Client: The target is an SsgA family sporulation/cell division regulator: MPRDPLPAPSDASLAATPTGGDEEGSTAAPAAVEEVLTMRIALGEEAVGEVSTRFRFDPQRPYEVLLTFHLGRPDEADWVFSRELLRDGLTTLSGQGDVKLWPAYCPCHGATLHVALESPHGSALLEVAKSKVQDWLDRTYAQVSEAAEASCGPTDAQLAALLAGGFPTD

The starting design is a minibinder of 83 residues: GRLLFILKGRKKKVDEKKLIKLVKDAEKEVYKEYPDANIQVVINIRDGLVTLFISVAVPGVSEKKLEKVRKIFKKIFEEFMNN

Here is the predicted structure of the unmutated complex.
Amino acid sequence: MPRDPLPAPSDASLAATPTGGDEEGSTAAPAAVEEVLTMRIALGEEAVGEVSTRFRFDPQRPYEVLLTFHLGRPDEADWVFSRELLRDGLTTLSGQGDVKLWPAYCPCHGATLHVALESPHGSALLEVAKSKVQDWLDRTYAQVSEAAEASCGPTDAQLAALLAGGFPTD
Amino acid sequence: GRLLFILKGRKKKVDEKKLIKLVKDAEKEVYKEYPDANIQVVINIRDGLVTLFISVAVPGVSEKKLEKVRKIFKKIFEEFMNN
């Protein structure tokens, strides 16, 4: 069997398939699920504005989601949340400490998700259309199901941090 | 219209039950003017730091007219913080 000189798309095959079978394994990592949503933001007693926020899900880290607030601005801010925390916040008050999420309803604007953030740099209250977040989140679960997420398991430290409600990243 | 804002202050002794009652009283005052309001107040208390996250929606009412709602909550918060 002369396999010696064959070029391999095998770099991806070697990385992706310990069985060497090739037909079952995907040679490409699943793409991240991204969406940019407009949120309203309050930073204090009287200021209200709008921010573009990127919601990003990396299927290789399925227990978390990344929100980038003020997308494209110098004061851009990244926050990592548990995917489960975000999902729970669409139906009930969830989170503790630095991050709280909860649903609300307005007859004129429909269902919304509120996000409250506290950091050493200040506090923020944001809101966004609930249906848009739910639709994005459903896409993430279609890519990596709840069961598949459980098999990936974060470290104990990561799990503790995510269960505490999330954290800012620099 | 919709109003979003934050009231924040530091207080050595925080009587959470008193704060909750003042918030509920403020909500009742808002409902007297705007019976169809949707009001959400989330209270966070950490090491003496007291934060109220406030969201009020009232169909058909401008944000300018909703400034009285901000004043209602600000008044009760200042009273709480100064006691």

Where do they meet?

Consultant: Three binder strands and a helix face a patch of target strands and loops, including Arg40 to Val48, Lys100 to His109, and His114 to Glu127. All structures and effects on binding here come from prediction, not laboratory measurement. Each trial mutates the current lead, initially the starting design, and is compared with it.

Client: Does Lys8His with Glu63Tyr improve binding?

Consultant: No, predicted binding is far worse. In the lead, Lys8 on the first strand forms a salt bridge with target Glu118 and a hydrogen bond with Ser123, while Glu63 on the second helix grazes target Arg40. The variant has no reliable placement, and neither mutation can be singled out.

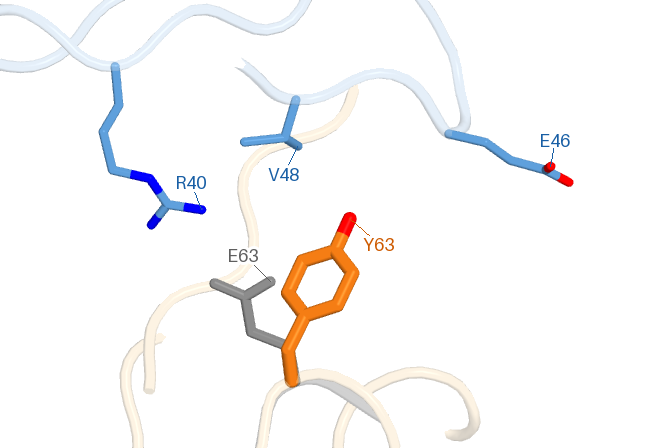
Glu63Tyr overlaid on the earlier pose near target Arg40, Glu46 and Val48, with the old side chain gray, the new orange and the target blue. Dashes in these pictures mark polar contacts in a single prediction; only those that persist from model to model count as bonds in the text.

Client: Is binding preserved, improved or reduced following Phe53Met?

Consultant: Reduced, the prediction says. Phe53, on the third strand, covers target Ala116, Glu118, Ser123 and Leu125. Methionine drops the Glu118 contact, and binder Asn44 loses its hydrogen bond to target Lys100. A flat ring probably fills this surface better than a flexible chain.

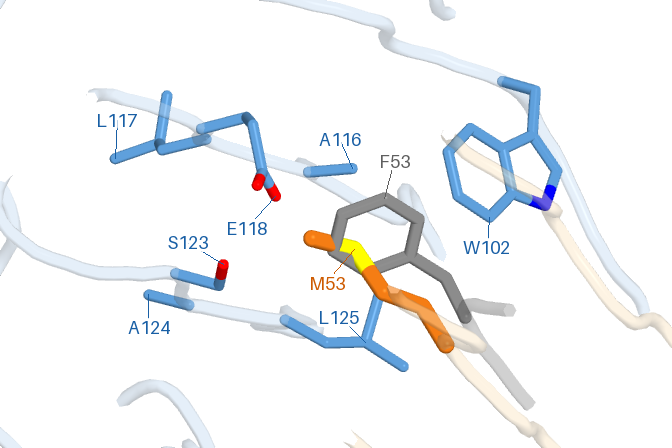
Phe53Met near target Ala116, Glu118, Ser123 and Leu125.

Client: How do Arg2Asn and Leu4Asn together affect the thermodynamic favourability of binding?

Consultant: It goes down sharply in the model, which cannot place the variant confidently. Both lie on the first strand, where Arg2 pairs with target Glu127 and Leu4 rests against target Leu125. Two short polar side chains remove a charge and a hydrophobic contact at once, and either loss could matter.

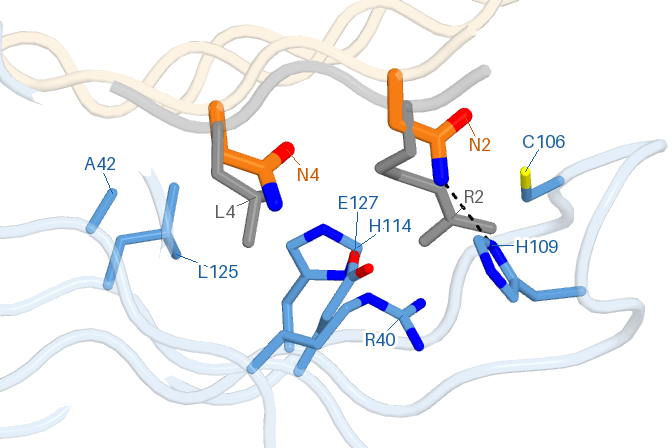
Arg2Asn and Leu4Asn near target Arg40, Leu125 and Glu127.

Client: How does Phe5Val change affinity?

Consultant: It probably lowers it greatly, as no dependable complex is predicted. Phe5, on the first strand, only leans against target Glu45, which hardly explains so large a loss. The ring may help support the binder's own fold.

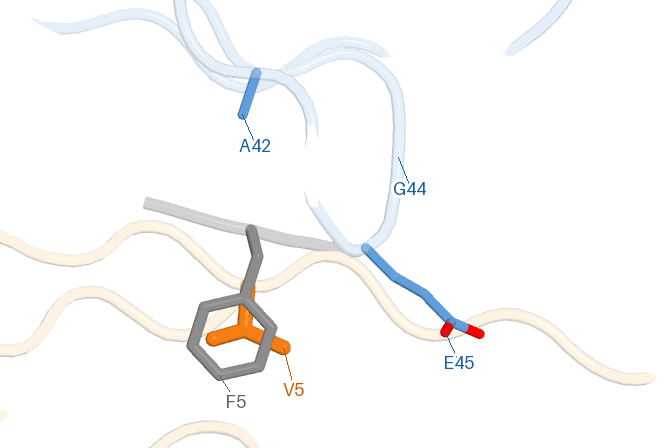
Phe5Val overlaid on the earlier pose near target Ala42, Gly44 and Glu45.

Client: Does Asn38Tyr leave binding unchanged?

Consultant: No, predicted binding goes up. On the second strand, asparagine touches target Tyr105, whereas tyrosine lies against target Pro107. Aromatic rings stack well on proline, which may explain a gain despite binder Lys8 losing its salt bridge. This becomes the current lead.

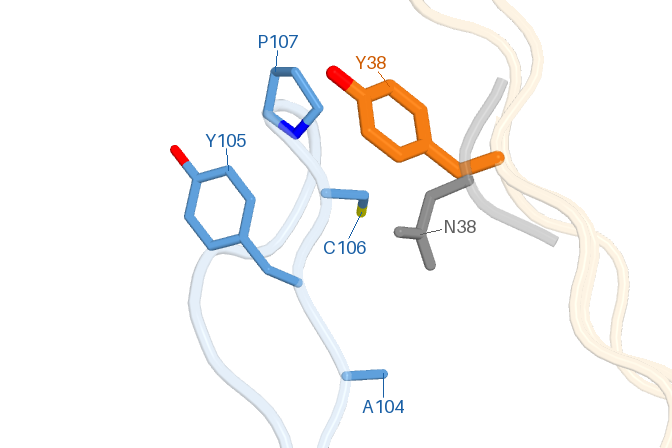
Asn38Tyr near target Tyr105, Cys106 and Pro107.

Client: Does Arg70Lys with Lys74Arg improve binding?

Consultant: Yes, by prediction. Both sit on the second helix, facing target Glu45. Lys70 keeps the hydrogen bond to its backbone and now nestles against it, while Arg74 keeps the salt bridge but makes less close contact. Since both charges remain, the gain may lie in fit. The pair joins the current lead.

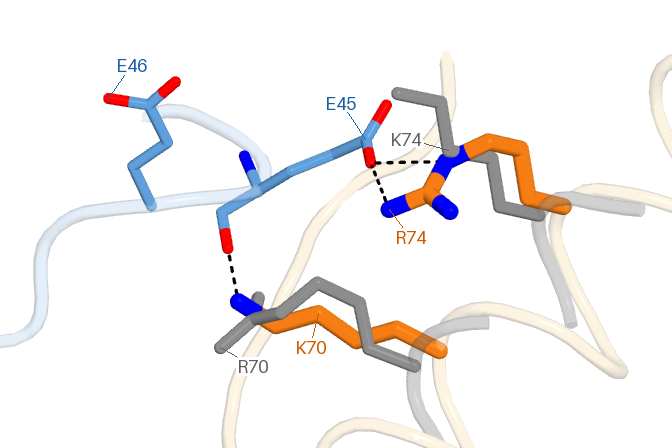
Arg70Lys and Lys74Arg beside target Glu45 and Glu46.

Client: Is binding preserved, improved or reduced following Gln40Leu and Val42Ala?

Consultant: Reduced, in the model. On the second strand, Gln40 only brushes target Trp102, Ala104 and His114, and leucine settles against Ala104. Position 42 still meets target Trp102, but alanine offers the ring less surface than valine. That is a plausible cost, though neither mutation is isolated.

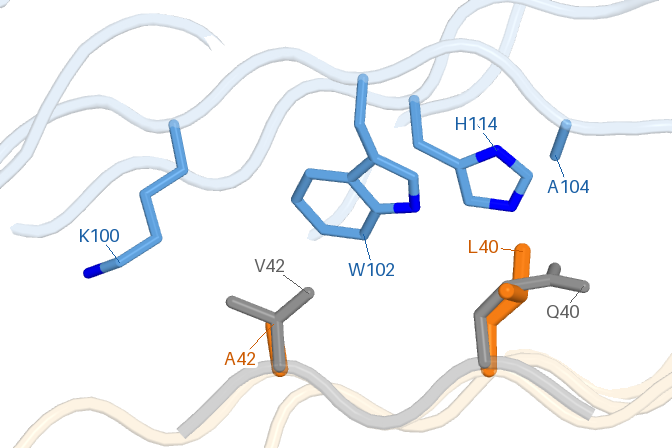
Gln40Leu and Val42Ala near target Trp102, Ala104 and His114.

Client: How is the favourability of binding affected by Arg2Gln with Leu4Phe?

Consultant: It is computed to go down. Gln2 hydrogen-bonds to target Arg40 and Glu127 but cannot retain arginine's salt bridge. Phe4 keeps leucine's contacts with target Val48, Leu125 and Glu127 and spreads onto Arg40, Ile41 and Ala42. Binder Glu63 also loses a salt bridge to target Arg40. Lost charge pairing, crowding or both could be responsible.

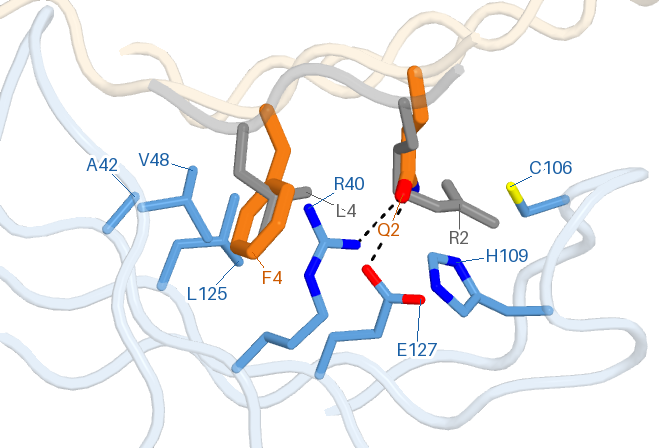
Arg2Gln and Leu4Phe near target Arg40, Ala42, Leu125 and Glu127.

Client: How do Phe5Arg and Leu7Ile change affinity?

Consultant: They probably lower it, the model suggests. Phe5 only skims the target in this lead, whereas Arg5 lies along target Glu45 and hydrogen-bonds to its backbone. Ile7, on the same strand, touches Glu45 as leucine does. These contacts do not explain the loss, though it again accompanies removal of the Phe5 ring.

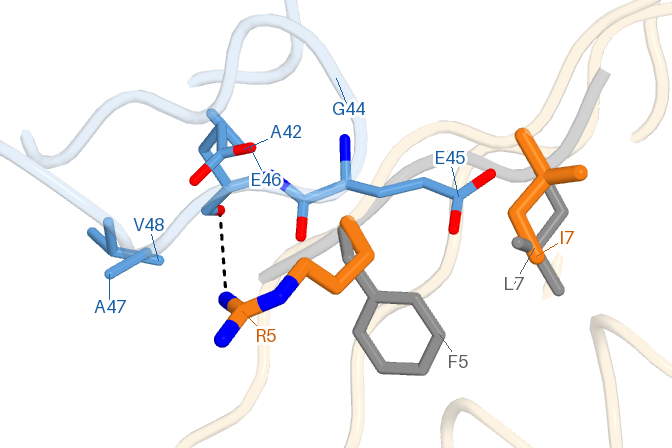
Phe5Arg and Leu7Ile near target Gly44, Glu45 and Glu46.

Client: Do Gln40Val and Thr51Gln leave binding unchanged?

Consultant: Yes, predicted binding is about the same. Val40, like glutamine, makes only glancing contact. On the third strand, Gln51 keeps threonine's hydrogen bond to target Glu118 and adds one to Ser123, but binder Asn44 loses its bonds to target Lys100 and Glu118. The changes may cancel, and the current lead stays.

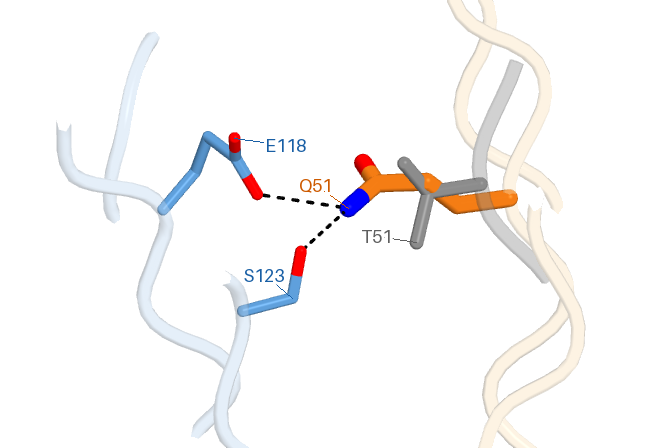
Thr51Gln beside target Glu118 and Ser123.

Client: Does Phe53Tyr improve binding?

Consultant: No, it is predicted to be roughly neutral and is not kept. The ring still covers target Ala116, Ser123 and Leu125, now reaches Trp102, and hydrogen-bonds to Glu118 through its hydroxyl. Binder Asn44 again gives up its bonds to target Lys100 and Glu118, so this looks like an even trade.

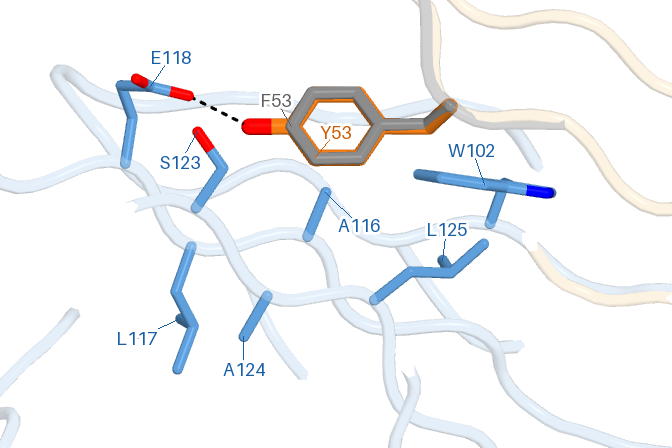
Phe53Tyr near target Trp102, Ala116, Glu118 and Leu125.

Client: Is binding preserved, improved or reduced following Arg2Lys and Gln40Ser?

Consultant: Improved, according to the prediction. Lys2 keeps arginine's backbone hydrogen bond to target Arg40 and its salt bridge with Glu127. It also escapes the close approach to Arg40's positive charge, trades Cys106 for His109 and hydrogen-bonds to Thr112. Ser40 replaces glutamine's faint contacts with a hydrogen bond to target Trp102. Either could help, and both enter the current lead.

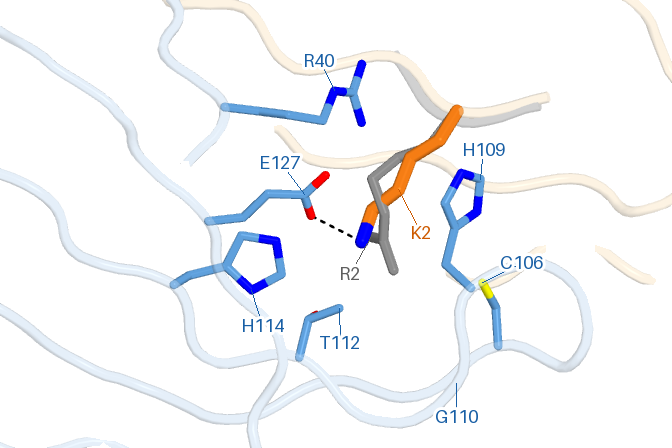
Arg2Lys near target Arg40, His109, Thr112 and Glu127.

Client: How is the favourability of binding affected by Phe53Trp with Pro59Phe?

Consultant: It goes down steeply in the prediction. Trp53 leaves target Ser123, extends to Lys100, Trp102 and Glu118, and hydrogen-bonds to the Ala124 backbone. Phe59, in a loop, meets target Pro107 as proline does. Binder Lys2 and Leu4 lose target His109 and Val48, respectively. The larger ring may shift the interface, or the loop may need proline's rigidity.

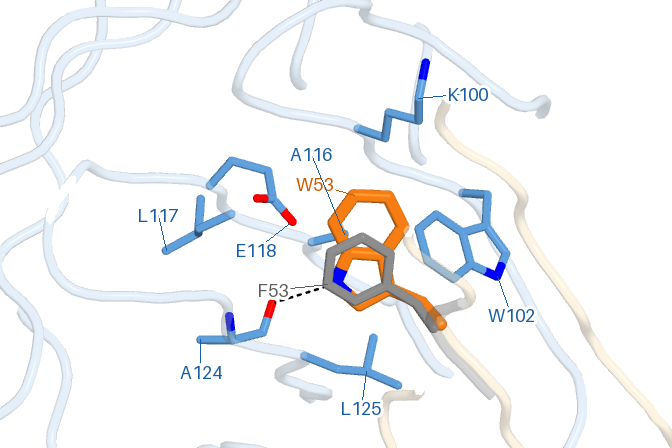
Phe53Trp near target Lys100, Trp102, Glu118 and Ala124.

Client: How does Leu7Met change affinity?

Consultant: It probably leaves it about unchanged, by the model. Both side chains rest against target Glu45, suggesting that either nonpolar chain serves. The current lead keeps leucine.

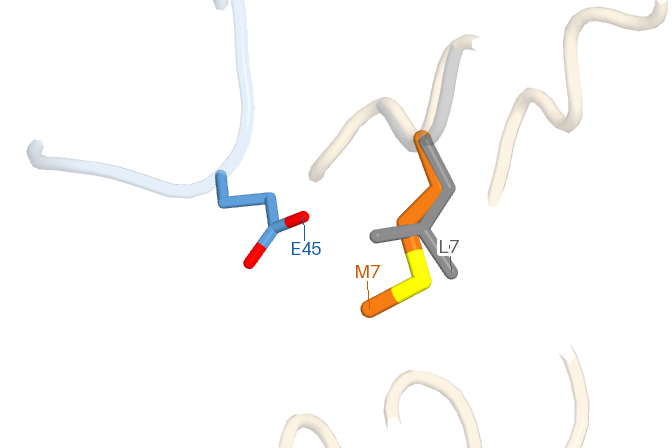
Leu7Met beside target Glu45.

Client: Does Leu4Tyr leave binding unchanged?

Consultant: No, predicted binding goes down a long way. Tyrosine retains target Leu125 and Glu127 but leaves Val48, presses against Arg40, Ile41 and Ala42, and hydrogen-bonds to Arg40. Binder Lys2 loses its backbone hydrogen bond to that arginine. The ring seems too bulky, which would fit the phenylalanine trial too.

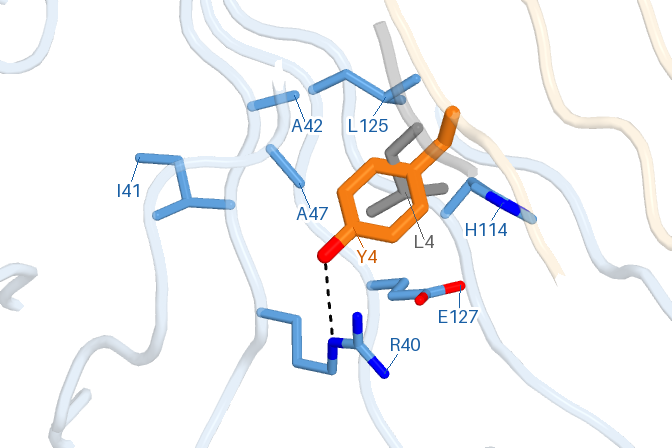
Leu4Tyr near target Arg40, Ile41, Ala42 and Leu125.

Client: Which design is best overall?

Consultant: The one carrying Arg2Lys, Asn38Tyr, Gln40Ser, Arg70Lys and Lys74Arg. Its predicted binding is far better than the start's, with a confidently modelled interface. Its sequence is: GKLLFILKGRKKKVDEKKLIKLVKDAEKEVYKEYPDAYISVVINIRDGLVTLFISVAVPGVSEKKLEKVKKIFRKIFEEFMNN

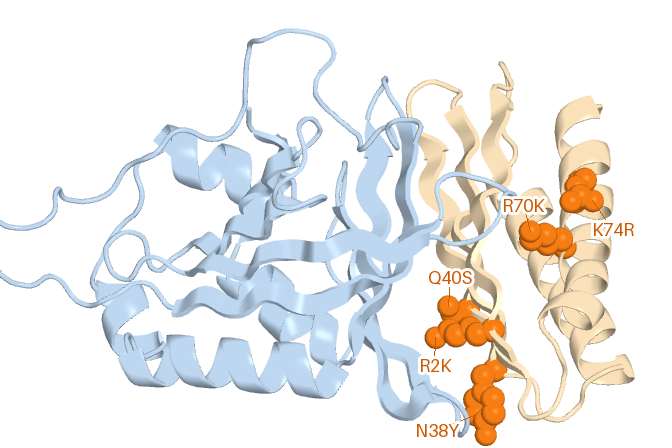
The final complex, target pale blue and binder pale orange, with side chains that differ from the start as orange spheres.

Client: What does this target want from a binder?

Consultant: The predictions favour a nonpolar centre around target Leu125, made of a compact leucine at binder position 4, Ile6, and phenylalanine or tyrosine at 53. Ile6, never varied, also pairs its backbone with target Gly44. Nearby, the best design sets an aromatic ring at 38 against target Pro107, and a small polar Ser40 and nonpolar Val42 against target Trp102.

Around that centre, they favour positive side chains facing the target's acids: Lys2 at Glu127, Lys70 and Arg74 at Glu45, and the unvaried Arg46 at Asp98. Binder Lys8, Asn44, Thr51 and Ser55 supply hydrogen bonds.

They argue against rings at binder position 4, methionine at 53 and replacing Phe5. Removing the charge at 2, shrinking Val42, and introducing His8, Tyr63, Trp53 or Phe59 are also suspect, though each appears only in paired mutations. Extra contacts alone do not ensure better predicted binding, particularly when a neighbour loses its own.